Researcher: The target is the cellobiose-specific IIA component of the PTS system from Enterococcus.

Target sequence: MENKLVEEDWIIGLILQGGSARSLAMQAIDQASIGQYQQSEALMSQAHEALSIAHDYHSLLTHETIEEAVLPTPLLLMHGQDHLMSAITTIDMADRMILLYRRLDKGGI

Starting nanobody, numbered sequentially: QVQLQESGGGLVQAGGSLRLSCAVSGSTSGIIVLGWYRQAPGKQREFVASITRNGILAYRDSVKGRFTISRDNAKNTVYLQMNSLKPEDTAVYYCNAYKYIGSNPFEYDSYWGQGTQVTVSS

Here is the predicted structure of the unmutated complex.
Amino acid sequence: MENKLVEEDWIIGLILQGGSARSLAMQAIDQASIGQYQQSEALMSQAHEALSIAHDYHSLLTHETIEEAVLPTPLLLMHGQDHLMSAITTIDMADRMILLYRRLDKGGI
Amino acid sequence: QVQLQESGGGLVQAGGSLRLSCAVSGSTSGIIVLGWYRQAPGKQREFVASITRNGILAYRDSVKGRFTISRDNAKNTVYLQMNSLKPEDTAVYYCNAYKYIGSNPFEYDSYWGQGTQVTVSS
């Protein structure tokens, strides 16, 4: 029972932090779209922090699940990995979209 | 390439304490988890404790409250403080590093030290 609680906490952490990273990146795009670039950069910093924590949970799950621990439900782990990959892609695209908004403002082009 | 060197093992009486150290060197960028595993003769290697780059701790249930993992980033060293030792803790203790390759979270390497013997007499 106690071992299951620890692993479930890691899966929950992966899902929540991955979701938070994606949401913050989307908010950063929104701020850039209205010219609020300082706020956009702060939100991207928070997105990267959440992504870093999600990677930590994922590393714990993949290493411990494969090697030592009672495996979590495969569907729940796959769901967590989907959140992680979505967050990675969203952050990468958000960086490029924010750069685009800056170029549009600077050049008026 | 990551190199891991354990130290601090030895013989101790039940109820005693030991502190294991693991010096981490080489290409340490990208290490996300540092930890300790142990293997007693004739048994499978088992997880003991780990610490992530963001400070998330994990412990095997049987060592919770007795063992503490910590890290000194200035010295690139990870520690395992082992208190209230039991004969069941007798094993070779291995330091382990889990490192991403590039930016892909699904490509990684695992690195191991040579191990240090811990023997707990009754």

Modeller: Every structure and binding outcome here is computed, not measured.

Researcher: The first mutant is Phe106Tyr, in the nanobody's CDR3. The phenylalanine rests against target His58, Gln81 and Met85. What happens?

Modeller: Predicted binding is reduced, so the starting design remains our template. The mutant has no reliable pose to inspect. The added hydroxyl, fixed at the tip of a rigid ring, may fit this spot poorly.

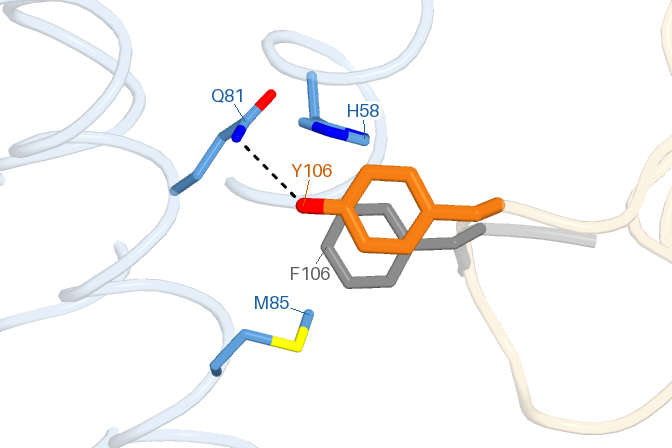
Phe106Tyr near target His58, Gln81 and Met85, with the old side chain gray, the new one orange and target residues blue. The close-ups each come from a single predicted structure, whose polar contacts are dashed; only those that persist from model to model count as bonds in the text.

Researcher: What about Ile32Val and Val33Ile in CDR1, with Ala58Asn in CDR2? Ile32 lies against target His55, Asp56 and Ser59, Val33 only grazes Ser59 and Leu60, and Ala58 touches Trp10.

Modeller: This mutant is far superior by the score and becomes the template. Val32 keeps only target Ser59, Asn58 stays on Trp10, and Ile33 settles against Ser59, Leu60 and His63. Binder Arg53 also gains a hydrogen bond to target His55. The longer Ile33 plausibly fills a gap along the helix, though the swaps' contributions cannot be separated.

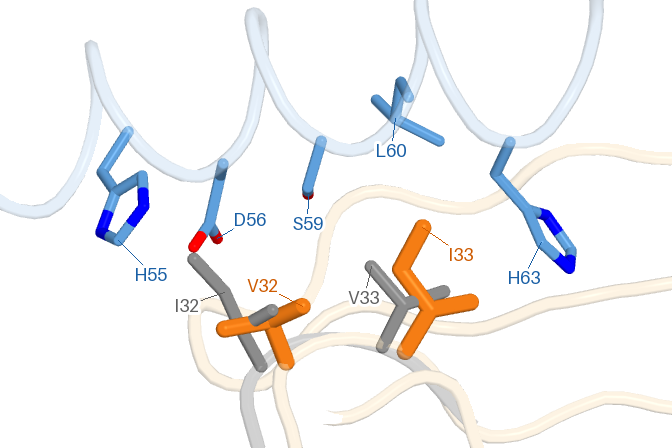
Val33Ile and Ile32Val with target His55, Asp56, Ser59, Leu60 and His63.

Researcher: Take Asn58Ala with the CDR3 swaps Tyr98Glu and Ser110Asp. Asn58 touches target Trp10, Tyr98 covers Ser59, Thr62 and His63 and hydrogen-bonds to Thr62, and Ser110 has no lasting contact.

Modeller: The calculation disfavors it. Ala58 still meets target Trp10 and Asp110 hydrogen-bonds to His63, but Glu98 touches only His63. Losing the ring's broad coverage may outweigh the new bond.

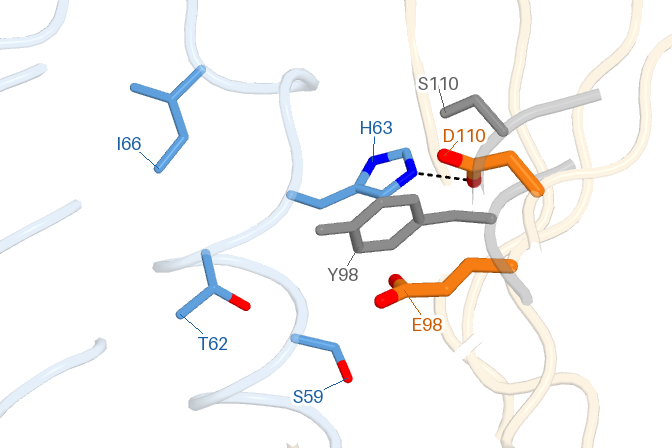
Tyr98Glu and Ser110Asp with target Ser59, Thr62, His63 and Ile66.

Researcher: And Tyr98Glu alone, replacing that same ring over target Ser59, Thr62 and His63?

Modeller: Predicted binding is sharply reduced. Glu98 touches and hydrogen-bonds to target His63, but lets go of Ser59 and Thr62, and binder Asn96 loses its own bond to His63. A flexible, charged chain seems a poor substitute for a flat ring lying along the helix.

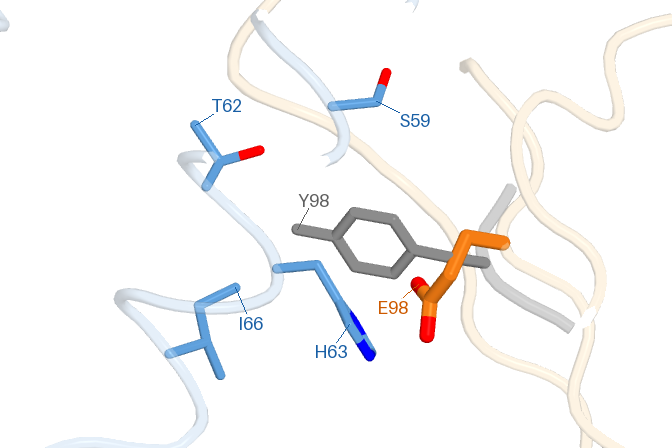
Tyr98Glu with target Ser59, Thr62, His63 and Ile66.

Researcher: How do Ile33Thr, Ile56Val and Tyr98Arg fare together? Ile33 contacts target Ser59, Leu60 and His63, Ile56 in CDR2 leans on Tyr57 and Leu60, and Tyr98 spans Ser59, Thr62 and His63.

Modeller: They are far inferior by the score, and no trustworthy pose emerges. Shortening both isoleucines could strip greasy contact from target Leu60 just as the binder's tyrosine ring goes, but no single swap can be blamed.

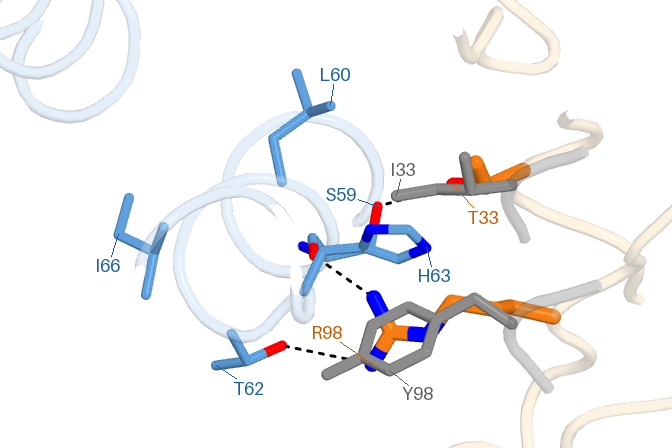
Tyr98Arg and Ile33Thr with target Ser59, Leu60, Thr62 and His63.

Researcher: Consider Arg53Tyr, Asn58Phe and Tyr108Leu. Arg53 in CDR2 forms a salt bridge with target Asp56 and a hydrogen bond with His55. Asn58 touches Trp10. Tyr108 in CDR3 hydrogen-bonds to His55 and His58 and rests on His58 and Ser59.

Modeller: The calculation strongly disfavors this mutant and cannot place it with confidence. Tyrosine cannot supply the charge that paired with target Asp56, and leucine has no side-chain hydrogen bonds to offer. Either might matter, as might the bulky phenylalanine.

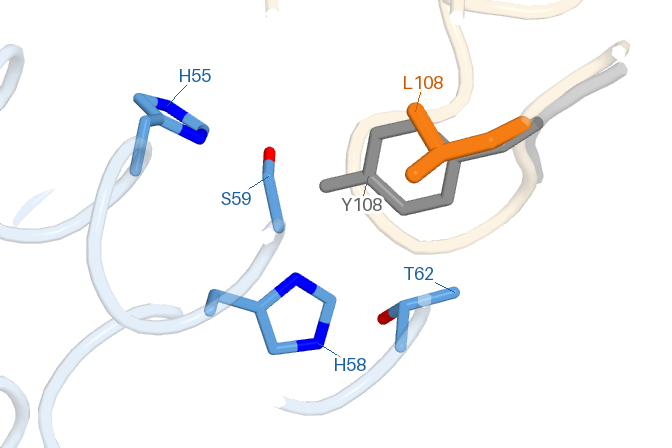
Tyr108Leu with target His55, His58, Ser59 and Thr62.

Researcher: What of Thr52Arg and Asn54Thr in CDR2, plus Tyr98Leu? Thr52 hydrogen-bonds to target Asp56 and touches Leu60, Asn54 hydrogen-bonds to Ser52 and Asp56, and Tyr98 covers Ser59, Thr62 and His63.

Modeller: Predicted binding falls steeply, leaving no dependable pose. Arginine might seem a natural partner for target Asp56, but the compact polar groups already there probably fit a geometry that these replacements disturb. The missing ring is another possible cause.

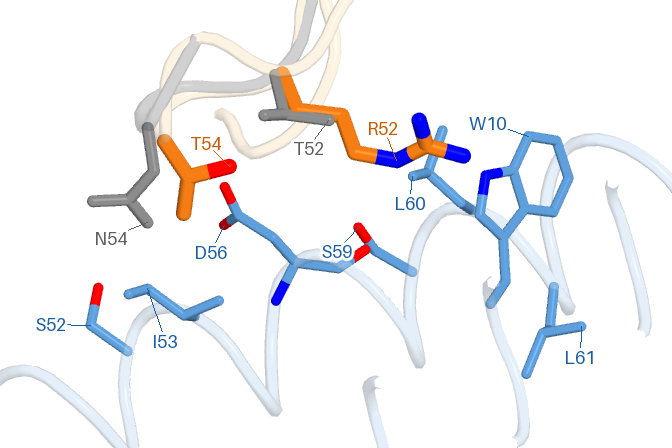
Asn54Thr and Thr52Arg laid onto the template's pose, near target Ser52, Ile53, Asp56 and Leu60.

Researcher: Gly55Lys changes a CDR2 residue that just brushes target Asp56. What is the result?

Modeller: Predicted binding is essentially unchanged, and the template stays. Lys55 finds no stable partner, while small contacts nearby come and go. Its charge apparently does little without a target group to pair with.

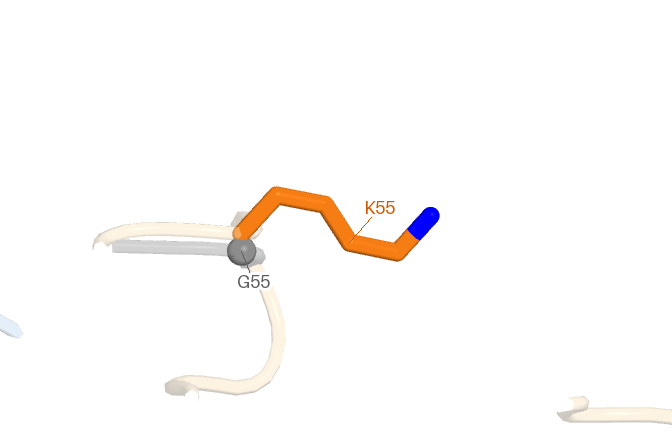
Gly55Lys, with no target residue close enough to be drawn.

Researcher: Then Ile56Ala, Tyr98Leu and Phe106His? Ile56 sits on target Tyr57 and Leu60, Tyr98 on Ser59, Thr62 and His63, and Phe106 on His58, Gln81, Leu84 and Met85.

Modeller: By the score this is far inferior, with no convincing pose. Trimming binder Ile56 and removing the Tyr98 ring would plausibly weaken packing along the same helix. The histidine's share is unknown.

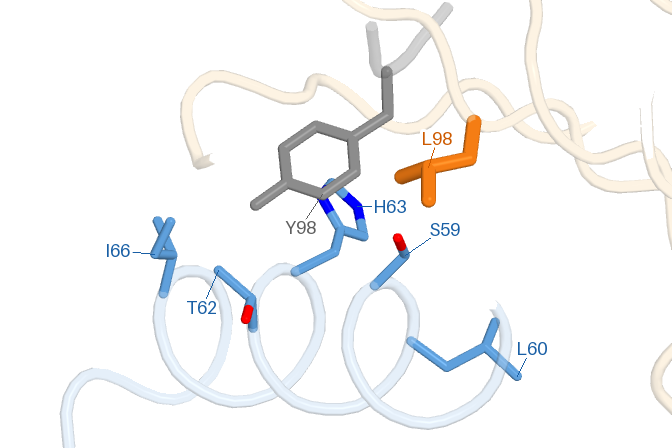
Tyr98Leu with target Ser59, Leu60, Thr62 and His63.

Researcher: What does Ser110Asp do by itself? The serine makes no consistent contact with the target.

Modeller: Predicted binding is improved, and this becomes the template. Asp110 hydrogen-bonds to target His63, although binder Tyr37 loses touch with that histidine. A carboxylate is a good acceptor for a histidine NH, which likely explains the gain. Its benefit was presumably masked earlier by Tyr98Glu.

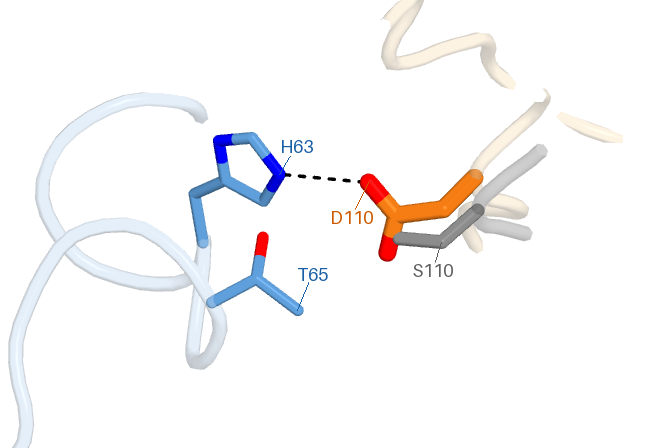
Ser110Asp with target His63 and Thr65.

Researcher: In CDR1, Val32 rests on target Ser59. How does Val32Leu compare?

Modeller: The two are about level by the score, so we keep valine. Leu32 also reaches target His55, but binder Arg53 loses its hydrogen bond to that residue. The gains and losses may simply cancel.

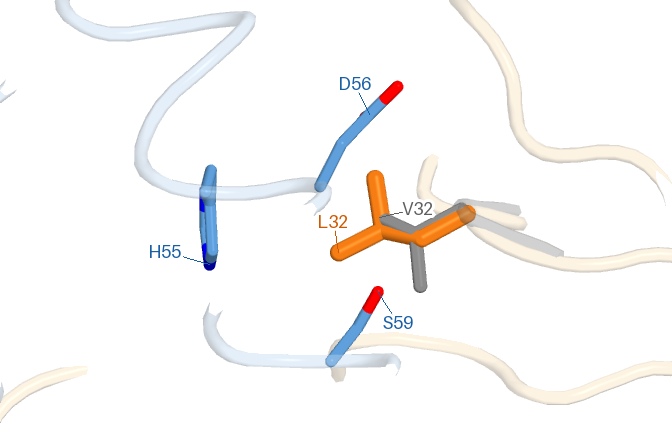
Val32Leu with target His55, Asp56 and Ser59.

Researcher: And Tyr100Gln, in CDR3, where the ring lies against target His55?

Modeller: The calculation has no real preference, and the template stands. Gln100 still touches target His55 and adds a hydrogen bond to it. This position appears not to need an aromatic ring.

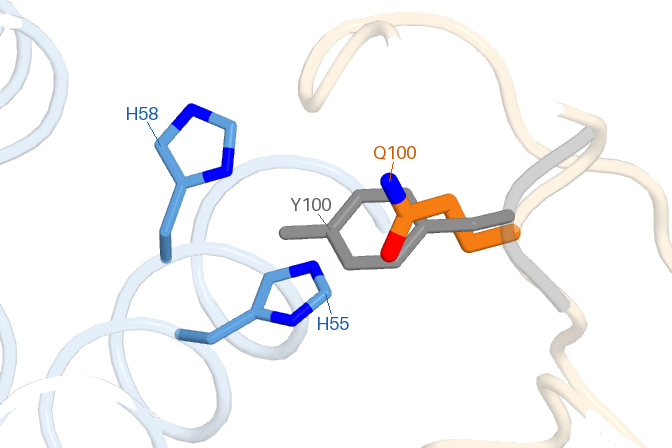
Tyr100Gln with target His55 and His58.

Researcher: What about Tyr98Ser? In this template, the tyrosine lies on target Ser59 and His63 and hydrogen-bonds to Thr62 through both that residue's side chain and its backbone.

Modeller: It is inferior by the score. Ser98 makes only a hydrogen bond to target His63, and binder Tyr108 slips off His58 and Thr62. Serine keeps a hydroxyl but lacks the ring's reach and surface, which may also support its neighbor.

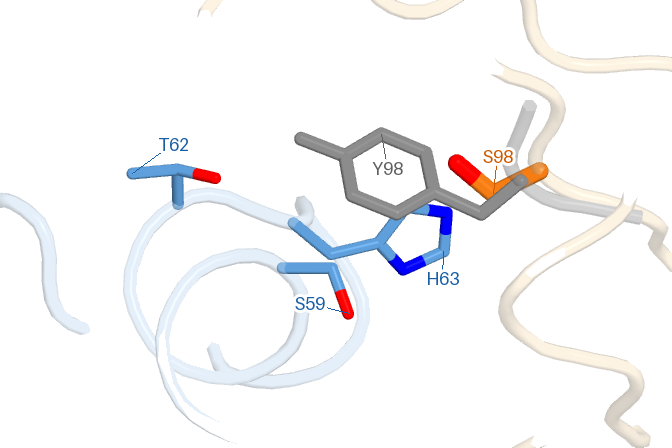
Tyr98Ser with target Ser59, Thr62 and His63.

Researcher: Take Ser50Leu, Thr52His and Asn58Arg, all in CDR2. Ser50 has no regular partner, Thr52 hydrogen-bonds to target Asp56 and touches Leu60, and Asn58 sits against Trp10.

Modeller: This mutant is heavily disfavored by the calculation. Leu50 reaches target Thr65, and His52 hydrogen-bonds to Ser59 and the Asp56 backbone, but Arg58 only skims Trp10 and its surroundings. Binder Ile33 also comes off target Ser59 and Leu60. The larger side chains may pry apart a close fit, despite making contacts of their own.

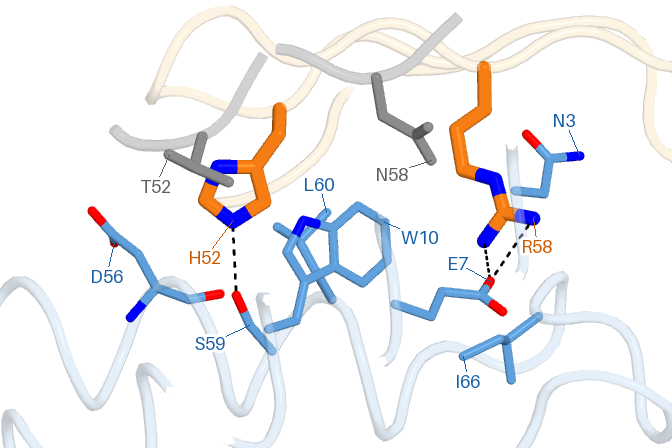
Thr52His and Asn58Arg with target Glu7, Trp10, Asp56, Ser59 and Leu60.

Researcher: Thr28Ile changes a CDR1 residue that has no persistent target contact. How does it fare?

Modeller: Predicted binding stays about the same, as Ile28 likewise finds nothing to hold. The position seems to lie outside the interface, and we keep threonine.

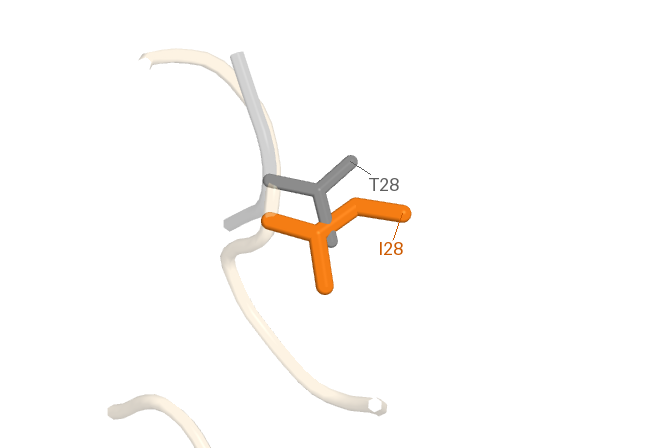
Thr28Ile, with no target residue near enough to be drawn.

Researcher: What happens with Ser50Tyr, Tyr98Glu and Asp110Ser? Ser50 is unengaged, Tyr98 contacts target Ser59, Thr62 and His63, and Asp110 hydrogen-bonds to His63.

Modeller: Predicted binding is greatly reduced, and the pose is uncertain. The mutant combines a swap that was costly alone with the reversal of a helpful one, which could be enough whatever Tyr50 does.

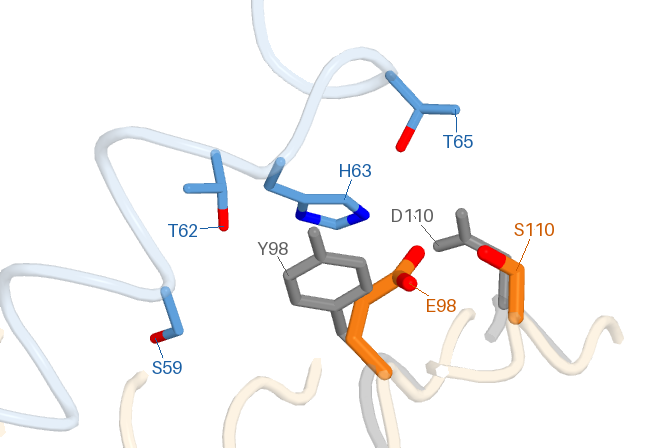
Tyr98Glu and Asp110Ser laid onto the template's pose, near target Ser59, Thr62, His63 and Thr65.

Researcher: Consider Gly55His, Tyr100Thr and Phe106Glu. Gly55 grazes target Asp56, Tyr100 touches His55, and Phe106 nestles among His58, Gln81, Leu84 and Met85.

Modeller: The calculation favors this mutant, making it the template. Binder His55 has no steady partner, Thr100 stays on target His55, and Glu106 trades the ring's packing for a hydrogen bond to Gln81. In the framework, binder Arg45 gains a salt bridge with target Glu67. Binder Tyr108 picks up target Ile66 but loses its bond to His58, and binder Tyr98 still packs on target Thr62 without hydrogen-bonding to it. A slight resettling of the nanobody may explain the gain, but no individual swap earns the credit.

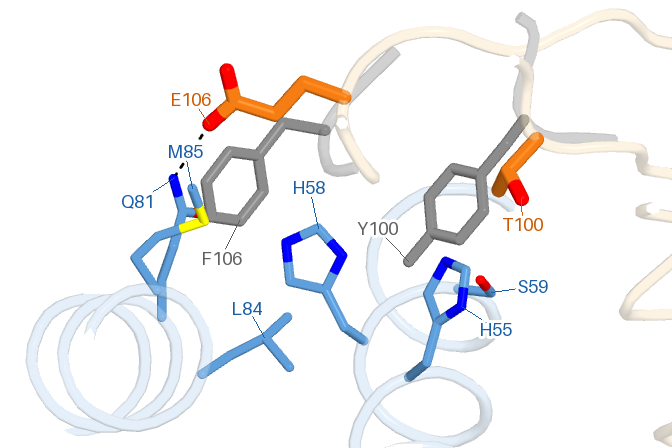
Phe106Glu and Tyr100Thr with target His55, His58, Gln81, Leu84 and Met85.

Researcher: What about Asn54Arg? The asparagine hydrogen-bonds to target Ser52 and Asp56, using both side-chain and backbone atoms, and touches Ile53.

Modeller: It is far inferior by the score. Arg54 forms salt bridges with target Glu49 and Asp56 and still bonds to Ser52. However, binder Thr52 loses its hold on target Asp56, and binder Arg53 its bond to target His55. The long side chain probably disrupts a tightly fitted network that the new charge pairs cannot replace.

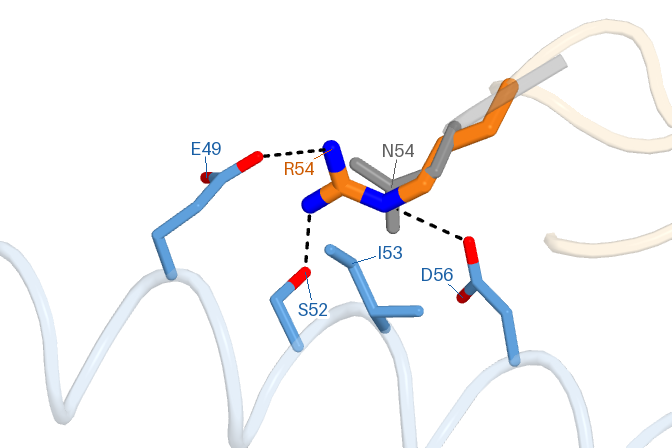
Asn54Arg with target Glu49, Ser52, Ile53 and Asp56.

Researcher: And Ile33Val, Asn54Pro and Tyr98Ile? Ile33 contacts target Ser59, Leu60 and His63, Asn54 bonds to Ser52 and Asp56, and Tyr98 lies across Ser59, Thr62 and His63.

Modeller: Predicted binding drops a long way, with no credible pose. Proline has neither asparagine's side-chain amide nor a backbone NH, so it probably breaks the network around target Asp56. The other swaps may thin the packing as well.

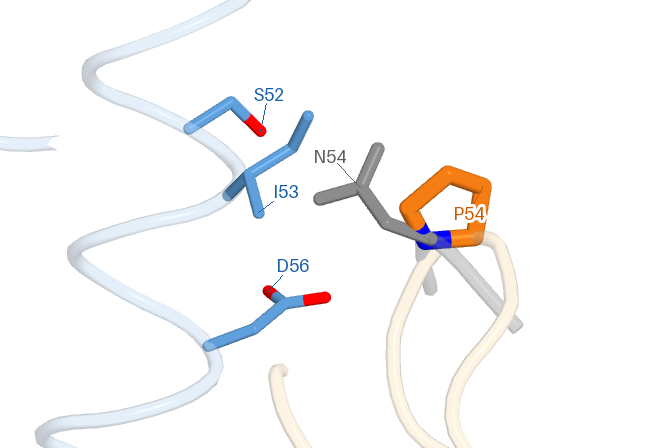
Asn54Pro laid onto the template's pose, near target Ser52, Ile53 and Asp56.

Researcher: Which design comes out best overall?

Modeller: The current template, carrying Ile32Val, Val33Ile, Gly55His, Ala58Asn, Tyr100Thr, Phe106Glu and Ser110Asp. It is far superior to the start by the score, though its predicted interface is only moderately certain.

Final sequence: QVQLQESGGGLVQAGGSLRLSCAVSGSTSGIVILGWYRQAPGKQREFVASITRNHILNYRDSVKGRFTISRDNAKNTVYLQMNSLKPEDTAVYYCNAYKTIGSNPEEYDDYWGQGTQVTVSS

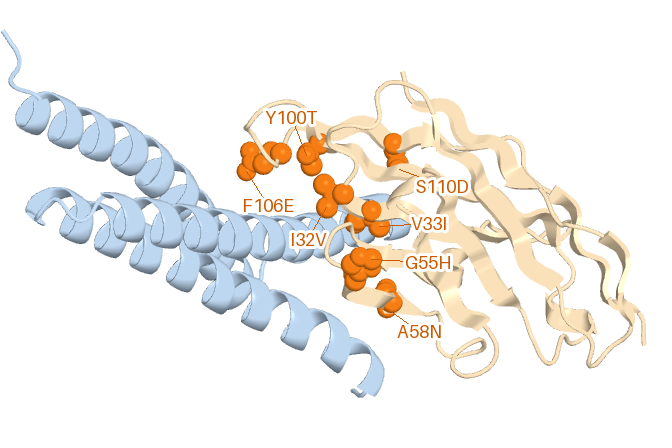
The whole final complex, with the target pale blue, the binder pale orange and side chains that differ from the start as orange spheres.

Researcher: So what does this target want from a binder?

Modeller: The predictions favor a close fit along the target helix from Ser52 to His63. Around target Asp56, they favor compact hydrogen-bonding side chains at binder Thr52 and Asn54, with Arg53 supplying a positive charge. Further along, binder Ile33 and Ile56 provide nonpolar packing on target Leu60, the ring of binder Tyr98 covers target Ser59, Thr62 and His63, and binder Asp110 accepts a hydrogen bond from that histidine. Swaps made alone support the choices at 54, 98 and 110, while the others rest on modelled contacts and combined swaps.

Binder positions 28, 32, 55 and 100 look tolerant. At 106, glutamate reaching target Gln81 is compatible with good predicted binding, whereas tyrosine is disfavored. The predictions argue against giving up the ring at 98, shortening the isoleucines, or crowding positions 52 and 54, even when a larger side chain offers new hydrogen bonds or salt bridges.